# Mutations in a nanobody modelled against a putative MipA-family protein

The target was a putative MipA-family protein from Rhodobacterales.

Target sequence: MKIDQMQKMLAGPIVLMLLAGTSAPALAEDQLISGMVGGGLSYGSTFLGSDESEVGFIPLIDLEIGRYGFLNQRGIGLQNSTTLQNGELSYGLGIGYDFEERISKDDARLNGLPDVKAGALATLFMEYDVGRLTYGFEVQRGLSDDGPEGTRAKLYGTYRSQFGNSNRVQVSATPYLALADDAWMDAFFGITGDQALASGLAAFDPGAGLAQAGVTLTGSYALTERTILFTSLDLSTLAGDAKDSSVSFEDTQVSISTGVLFRL

Starting nanobody, numbered sequentially along the chain: QVKLQQSGGGLVQPGGSLRLSCAASESFLFPAGYGWYRQAPGNQRELVATINHDGKTNYADSVKGRFTISRDNAKNTVYLQMNNLEPGDTAVYYCNLKQHEVPQPGRNYWGQGTQVTVSS

Structure prediction before any mutation:
């Protein structure tokens, strides 16, 4: 992630939470901001479908604000949870920011194509946590004319375990599938006839469907009660029409990230 | 599989005392904190008390001065000492532990619930 993208990630849309407002509830006197903040470095593809890699900075924020508020990688918004059988069902909505870009002047092979721009998203999610497993989905939709287009959905499951002296090591594996509608696929992977002439890339008209499948592997180590180190590896492949696009120079997408988080 | 096992509770007269316990089946390396919640019939679950990772406590106004939350990290157990109980304290009490997971959002663990009844 480039430095200016990191700044945009931190400057997400202003969110005015719609809470059923009363005078402070009995427990709201202790308005608590809790969670973790930190940052790290990443090394991975310059854009979805790229065969080139770059180093980026990753700001990490995972905050809870009062009873219902959140500020994390999904953005800022409202969430709630309830016990369901032997697990916990969590759900929420918010406004996030899509940092996924493809800027044509940054790669000569993209000359003649429009930029795929970062921008604000509406986000909806639901997760079910039971034991060492989480099952979830996330739906994101572009909110502005000069930003992300269309709708993308992600289905995922996470298995987690811990070991080492005093369980200081935690590991997780998260297989996932990403699906997208026509508008999203056209924006990222479509090439019109005029664009093909201007760029020299073959014209391509993708349809909605599965765009990506992958797995994220994460390991973390508790250095102290307040400081956590982590390393994450994401391995994925473009699928369906995303794989067949003329801008997909590499199907296999690999990224590695590492960093540090501090408990507030 | 992590479980929070609660004990204590029961029937008590007004002015009486009870101590609730909540033991985790595994060590938690990254607890954000522990909390006690309660839910009376027909009401939403409300927070009663919290104790964070550095021992700072917070209490609902309705229980401040009467209830004390504490923890024993060696036993992975959190306690709620309830003194001078009132009929309004009648509820099912739940313990909660939040564990932060990097880089994933934090996870909540809940106990099974313990009935506390204050009758006169």
């Amino acid at each position: 992630m480039k430095i200016d993208q990191m700044q945009k990630m931190l400057a997400g849309p202003i969110v005015l939470m719609l809470l059923a407002g009363t005078s402070a509830p009995a427990l709201a006197e202790d308005q608590l901001i809790s969670g973790m903040v930190g940052g790290g470095l990443s090394y991975g593809s310059t854009f979805l479908g790229s065969d080139e890699s770059e180093v980026g900075f990753i700001p990490l924020i995972d905050l809870e604000i009062g009873r219902y508020g959140f500020l994390n990688q999904r953005g800022i918004g409202l969430q709630n949870s309830t016990t369901l059988q032997n697990g916990e069902l969590s759900y929420g909505l918010g406004i996030g920011y899509d940092f996924e870009e493809r800027i044509s002047k940054d790669d000569a092979r993209l000359n003649g194509l429009p930029d795929v721009k970062a921008g604000a998203l509406a986000t909806l999610f639901m997760e079910y946590d039971v034991g060492r497993l989480t099952y979830g989905f996330e739906v994101q939709r572009g909110l502005s004319d000069d930003g992300p287009e269309g709708t993308r959905a992600k289905l995922y499951g996470t298995y987690r375990s811990q070991f080492g002296n005093s369980n200081r090591v935690q590991v997780s594996a998260t297989p996932y599938l990403a699906l997208a509608d026509d508008a999203w696929m056209d924006a990222f992977f479509g090439i019109t006839g005029d664009q093909a002439l201007a760029s020299g890339l073959a014209a391509f008209d993708p349809g909605a469907g599965l765009a990506q499948a992958g797995v994220t592997l994460t390991g973390s180590y508790a250095l102290t009660e307040r400081t956590i180190l982590f390393t994450s590896l994401d391995l994925s492949t473009l699928a369906g029409d995303a794989k067949d696009s003329s801008v997909s120079f590499e199907d296999t997408q690999v990224s590695i990230s590492t960093g540090v988080l501090f408990r507030l | 599989q992590v479980k929070l096992q609660q004990s204590g509770g029961g029937l008590v007269q007004p002015g009486g005392s009870l101590r609730l316990s909540c033991a985790a089946s595994e060590s938690f390396l990254f607890p954000a904190g522990y909390g006690w919640y309660r839910q009376a019939p027909g009401n939403q679950r409300e927070l009663v008390a919290t104790i964070n990772h550095d021992g700072k406590t917070n209490y609902a106004d309705s229980v401040k001065g009467r209830f004390t939350i504490s923890r024993d990290n060696a036993k992975n157990t959190v306690y709620l000492q309830m003194n001078n109980l009132e009929p309004g304290d009648t509820a099912v009490y739940y313990c909660n532990l939040k564990q932060h997971e990097v880089p994933q959002p934090g996870r909540n663990y809940w106990g099974q619930g313990t009935q506390v009844t204050v009758s006169s």

All structures and outcomes reflect a computational model's view of the interface, not laboratory measurements.

## 1. Val102→Ile, Arg107→Lys

The predicted outcome of Val102→Ile with Arg107→Lys, both in CDR3, was a loss of binding relative to the starting nanobody. Val102 had rested on the target's hydrophobic Ile228, Phe230 and Leu261, while Arg107 lay against target Arg160 despite their shared charge. The variant could not be placed reliably, so its contacts offered no explanation.

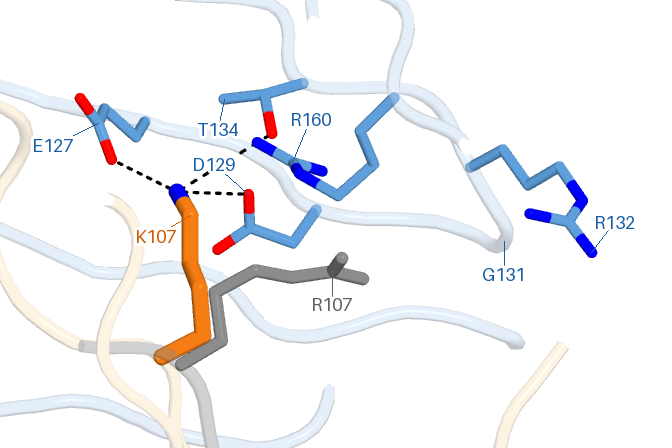
Arg107→Lys near target Glu127, Asp129 and Arg160, with the old side chain gray, the new one orange and target residues blue. These views use one predicted model apiece and draw its polar contacts as dashes; the text goes by what most predictions agree on, which may be fewer bonds.

## 2. Lys98→Tyr

Versus the running best, Lys98→Tyr was predicted to bind worse. Lys98 in CDR3 had formed a salt bridge with target Glu64. No dependable complex emerged, but neutral tyrosine cannot preserve that charge pair, which may explain the loss.

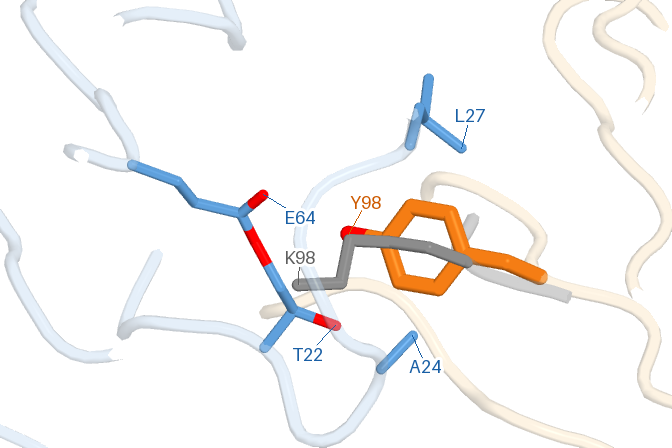
Lys98→Tyr with target Thr22, Ala24, Leu27 and Glu64.

## 3. Phe30→Asn, His53→Asn

With Phe30→Asn and His53→Asn, the modelled grip on the target loosened. Phe30 in CDR1 had touched target Ala222. His53 in CDR2 had lain against target Arg226 and Arg263 and hydrogen-bonded to the Leu264 backbone. Smaller asparagines might cover these surfaces less well, although the variant's placement was uncertain.

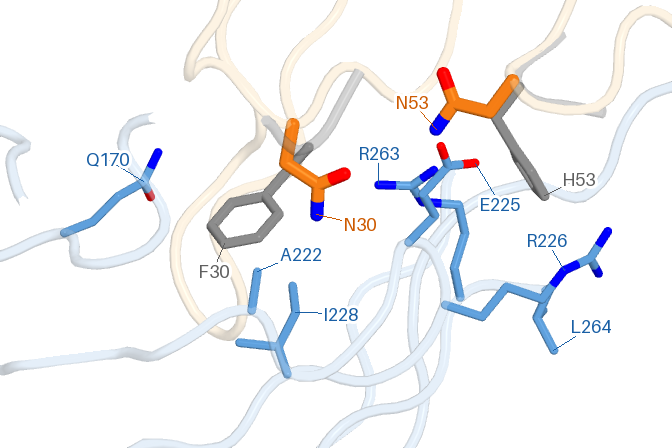
Phe30→Asn and His53→Asn, overlaid on the earlier pose, with target Ala222, Arg226, Arg263 and Leu264.

## 4. Glu26→Asp, Leu29→Phe, Asp54→Tyr

The predicted affinity of the design combining Glu26→Asp, Leu29→Phe and Asp54→Tyr came out behind the running best. In CDR1, Leu29 had nestled against target Asn167, Arg168 and Ala222, whereas Glu26 only grazed target Arg132. Asp54 in CDR2 had no stable partner. Without a reliable new pose, the loss could not be traced to one mutation.

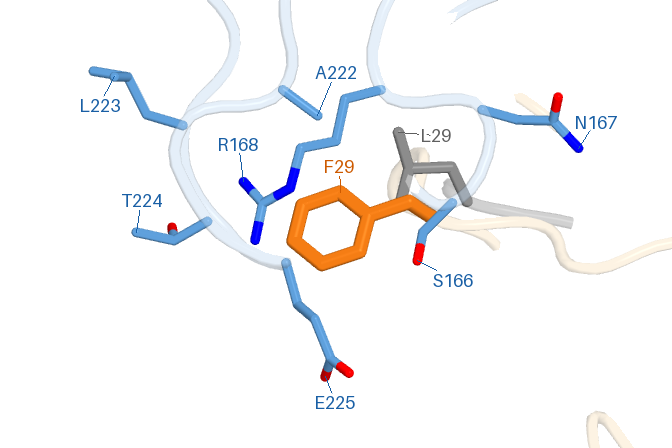
Leu29→Phe with target Asn167, Arg168 and Ala222.

## 5. His53→Leu, Tyr59→Gln, Asn108→Tyr

In the computation, His53→Leu, Tyr59→Gln and Asn108→Tyr together appeared to compromise binding. Tyr59 in CDR2 had made no lasting contact, and Asn108 in CDR3 merely brushed target Glu88. Replacing the better-connected His53 was a plausible cause, but it was not tested alone and the binding mode remained unresolved.

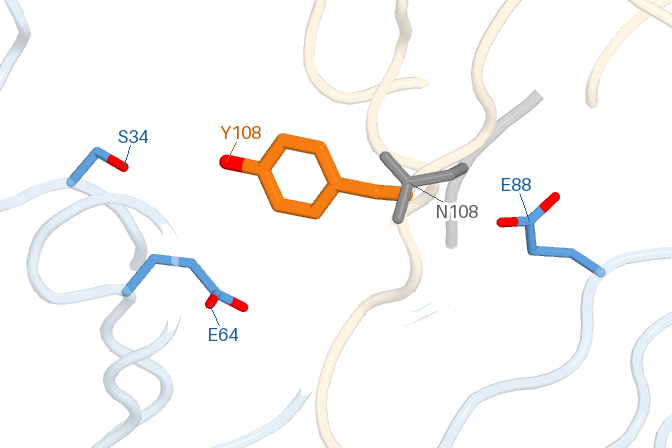
Asn108→Tyr with target Ser34, Glu64 and Glu88.

## 6. Val102→Ile, Asn108→Gly

For Val102→Ile with Asn108→Gly, the computed effect on binding was unfavorable. As in design 1, which shared Ile102, no trustworthy pose was found. The target's hydrophobic patch may accommodate valine better than the larger isoleucine, though glycine could also have made CDR3 too flexible.

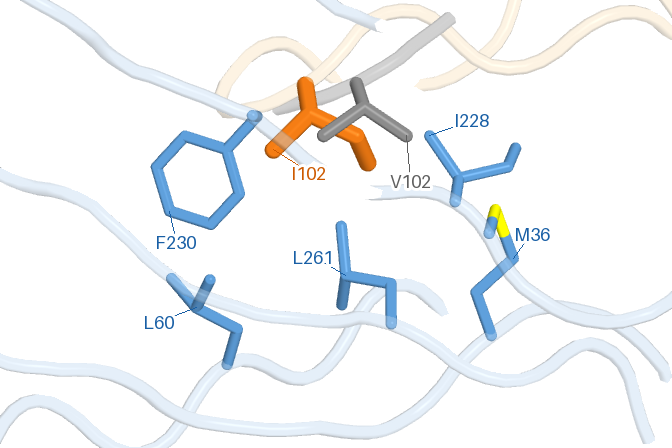
Val102→Ile with target Ile228, Phe230 and Leu261.

## 7. Lys98→Asn, His100→Val, Arg107→Ala

The expected outcome of Lys98→Asn, His100→Val and Arg107→Ala was a loss of binding. The original CDR3 side chains had engaged target Glu64, the Gly35–Met36 segment and Arg160, respectively. Shrinking all three probably sacrificed packing and a salt bridge, although the new arrangement could not be established.

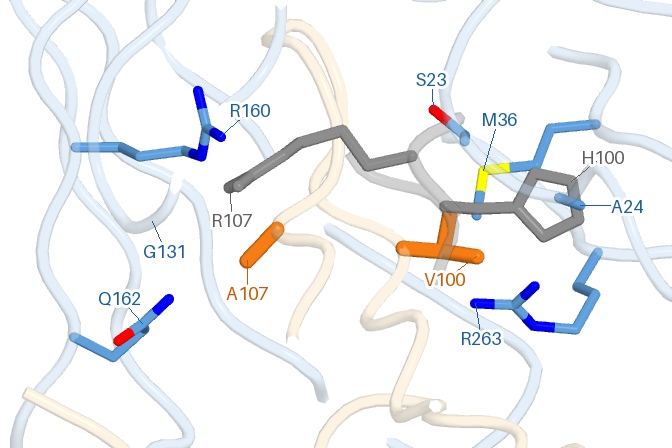
His100→Val and Arg107→Ala with target Met36, Gly131 and Arg160.

## 8. Leu29→Pro, Pro105→Arg

Versus the running best, still the starting nanobody, Leu29→Pro with Pro105→Arg was predicted to bind better, and both were carried forward. Pro105 in CDR3 had scarcely reached the target. Arg105 formed salt bridges with target Glu127 and Asp129 and a hydrogen bond to Ser90, plausibly outweighing repulsion from nearby target Arg74.

Pro29 stayed against target Asn167 and Arg168, exchanging Ala222 for Ser166. Elsewhere, binder Glu26 gained a hydrogen bond to target Gln162. The contributions of the two mutations were not separated.

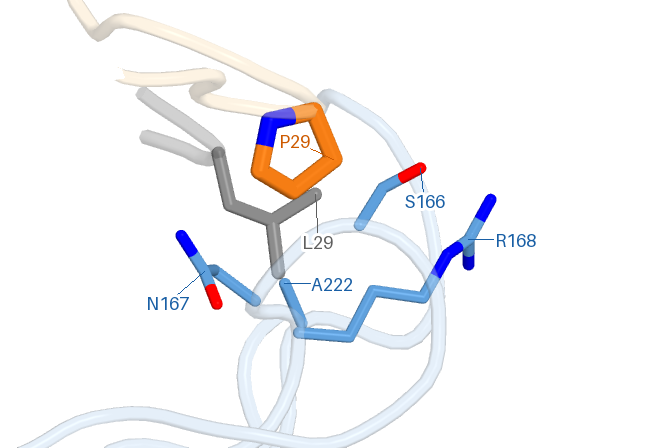
Leu29→Pro with target Ser166, Asn167, Arg168 and Ala222.

## 9. Phe30→Pro, Arg107→Lys

With Phe30→Pro and Arg107→Lys, the modelled grip neither tightened nor loosened appreciably, and neither was kept. Lys107 replaced arginine's hydrogen bond to the target Gly131 backbone with salt bridges to Glu127 and Asp129. Pro30 retained target Arg168, Thr224 and Glu225 but lost Ala222 and a backbone hydrogen bond to Arg263. Binder Pro31 gained packing while His53 lost some, so the changes may have cancelled.

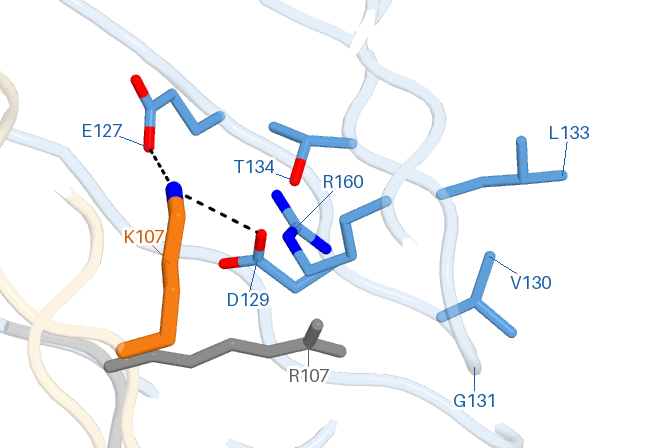
Arg107→Lys with target Glu127, Asp129, Gly131 and Arg160.

## 10. Asn52→Arg, Gly106→Ser

The predicted affinity of the Asn52→Arg, Gly106→Ser design came out ahead, making it the running best. Asn52 in CDR2 had lacked a steady partner, whereas the longer arginine hydrogen-bonded to target Gln31 and the Leu264 backbone. In CDR3, Gly106 had only skimmed target Asp62 and Glu64, and serine added a hydrogen bond to Glu64, whose carboxylate suits a hydroxyl donor. Either mutation, or both, could have helped.

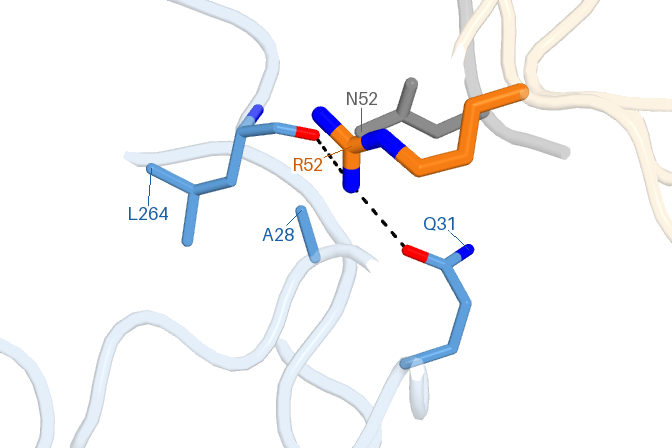
Asn52→Arg with target Ala28, Gln31 and Leu264.

## 11. Phe28→Pro, Pro31→Leu, Pro103→Phe

In the computation, Phe28→Pro, Pro31→Leu and Pro103→Phe appeared to boost binding, and all were retained. Pro103 in CDR3 had touched target Thr218, and phenylalanine extended that contact to Leu60, Phe230 and Leu261, a nonpolar strand surface suited to an aromatic ring. In CDR1, Leu31 preserved the backbone hydrogen bond to target Arg263 while settling against Ala222, Glu225, Ile228 and Arg263. Position 28, previously unengaged, gained a backbone hydrogen bond to target Asn167.

The pose also shifted, moving binder Pro29 onto target Gln162 and pairing the backbones of binder Phe30 and target Ser166. Both fuller packing and this repositioning may have contributed.

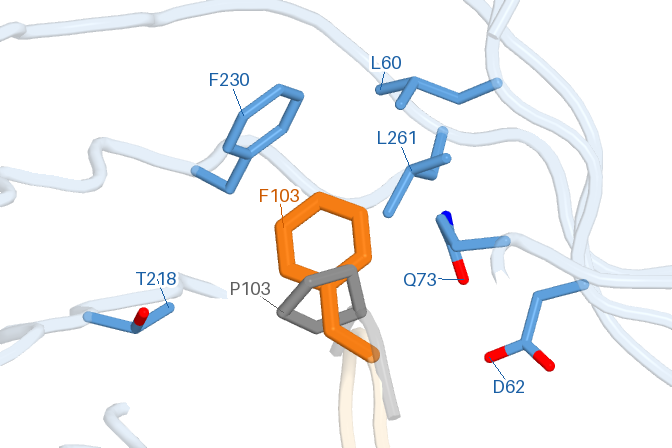
Pro103→Phe with target Leu60, Thr218, Phe230 and Leu261.

## 12. Arg52→Trp, Arg105→Tyr

For Arg52→Trp with Arg105→Tyr, the computed effect on binding was strongly unfavorable. In the running best, Arg52 now formed a salt bridge with target Glu225, and Arg105 did so with target Glu88, Glu127 and Asp129. Trp52 instead leaned on target Arg226, while Tyr105 hydrogen-bonded to target Arg74 and touched Glu127. These neutral aromatic contacts apparently could not replace the charge pairs.

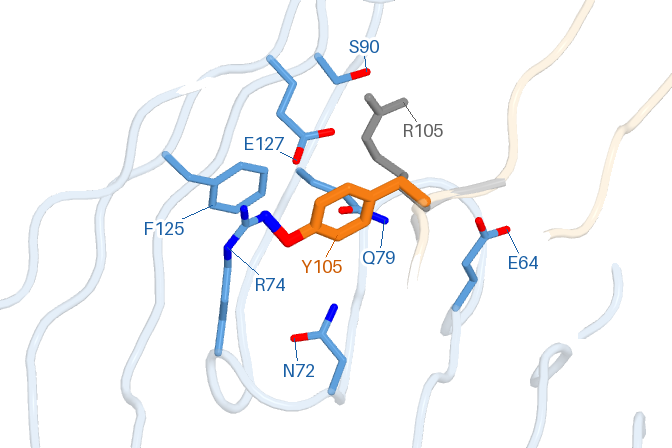
Arg105→Tyr with target Arg74, Ser90 and Glu127.

## 13. Asp54→Gln, Arg105→Asp, Ser106→Gly

The predicted outcome of Asp54→Gln, Arg105→Asp and Ser106→Gly was a large loss of binding. Asp105 hydrogen-bonded to target Gln79 but forfeited arginine's salt bridges and brought a negative charge near target Glu64. Gly106 lost serine's hydrogen bonds to that same glutamate. Gln54 kept the contacts with target Glu225 while removing a like-charge pairing, making it a less likely cause. Binder Glu26 and Arg52 also lost salt bridges.

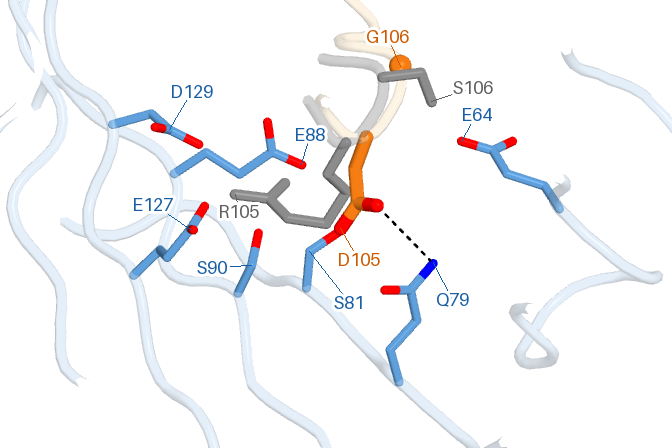
Arg105→Asp and Ser106→Gly with target Glu64, Gln79, Glu88, Glu127 and Asp129.

## 14. Gly33→Ile

With Gly33→Ile, the modelled grip tightened relative to design 11, and the mutation was kept. Gly33 in CDR1 had made no consistent contact, whereas isoleucine lay against target Arg263, whose long side chain offers nonpolar surface. Binder His100 also gained contact with target Glu64. These additions seemingly outweighed the loss of the Arg52 salt bridge to target Glu225 and of the Phe103 contact with target Leu261.

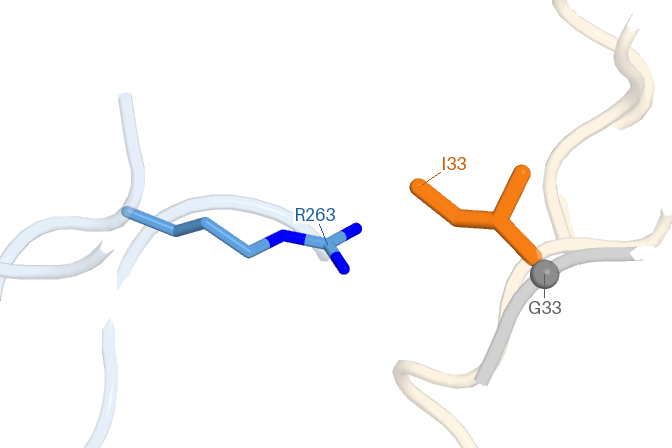
Gly33→Ile with target Arg263.

## 15. Lys98→Tyr, Glu101→Trp

The predicted affinity of the Lys98→Tyr, Glu101→Trp design came out behind the running best. By now Lys98 only grazed target Ser34 and Glu64, as did tyrosine. Glu101 in CDR3 had touched target Gln170, and tryptophan spread further over Arg160, Ser161 and Gln162.

The pose shifted, restoring the binder's Arg52 salt bridge but separating His100 from target Glu64 and Val102 from target Leu261. The bulky indole may have displaced its neighbours, though the contacts did not settle the cause.

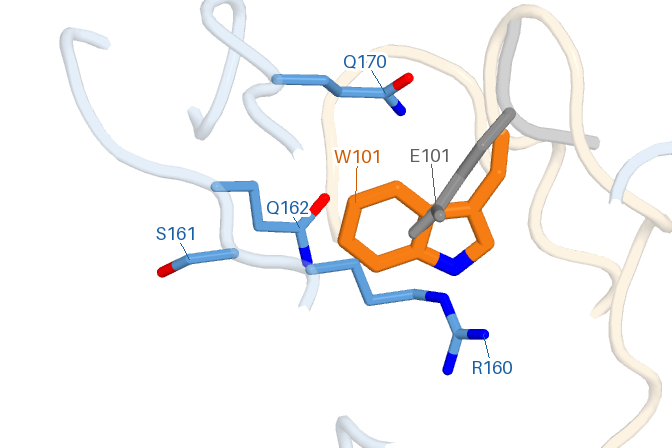
Glu101→Trp with target Arg160, Ser161, Gln162 and Gln170.

## Final design and target preferences

Design 14 was the best overall, with far better predicted binding than the start and a confidently modelled interface. It carried Phe28→Pro, Leu29→Pro, Pro31→Leu, Gly33→Ile, Asn52→Arg, Pro103→Phe, Pro105→Arg and Gly106→Ser.

Final sequence: QVKLQQSGGGLVQPGGSLRLSCAASESPPFLAIYGWYRQAPGNQRELVATIRHDGKTNYADSVKGRFTISRDNAKNTVYLQMNNLEPGDTAVYYCNLKQHEVFQRSRNYWGQGTQVTVSS

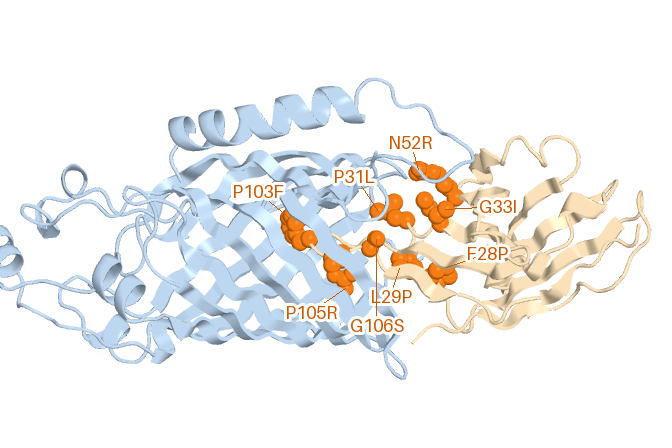
The final complex, with the target pale blue, the binder pale orange and side chains differing from the start as orange spheres.

In CDR3, the predictions favored arginine at 105 facing target Glu127 and Asp129, and a small hydrogen-bond donor at 106 for target Glu64. Alongside these, compact Val102 and aromatic Phe103 covered the hydrophobic surface around target Leu60, Phe230 and Leu261.

In CDR1, they favored backbone hydrogen bonds to the target's Ser166–Asn167 loop, with prolines at 28 and 29, a nonpolar ring at 30, and aliphatic side chains at 31 and 33 against target Arg263. In CDR2, Arg52 was retained, although its salt bridge appeared dispensable. Of the retained mutations, only Gly33→Ile was tested alone.

The predictions most strongly disfavored designs that replaced Arg105 with an aromatic or acidic residue. Tyrosine at 98 was also unfavorable, as were combinations that enlarged residue 101 or 102 or replaced His53.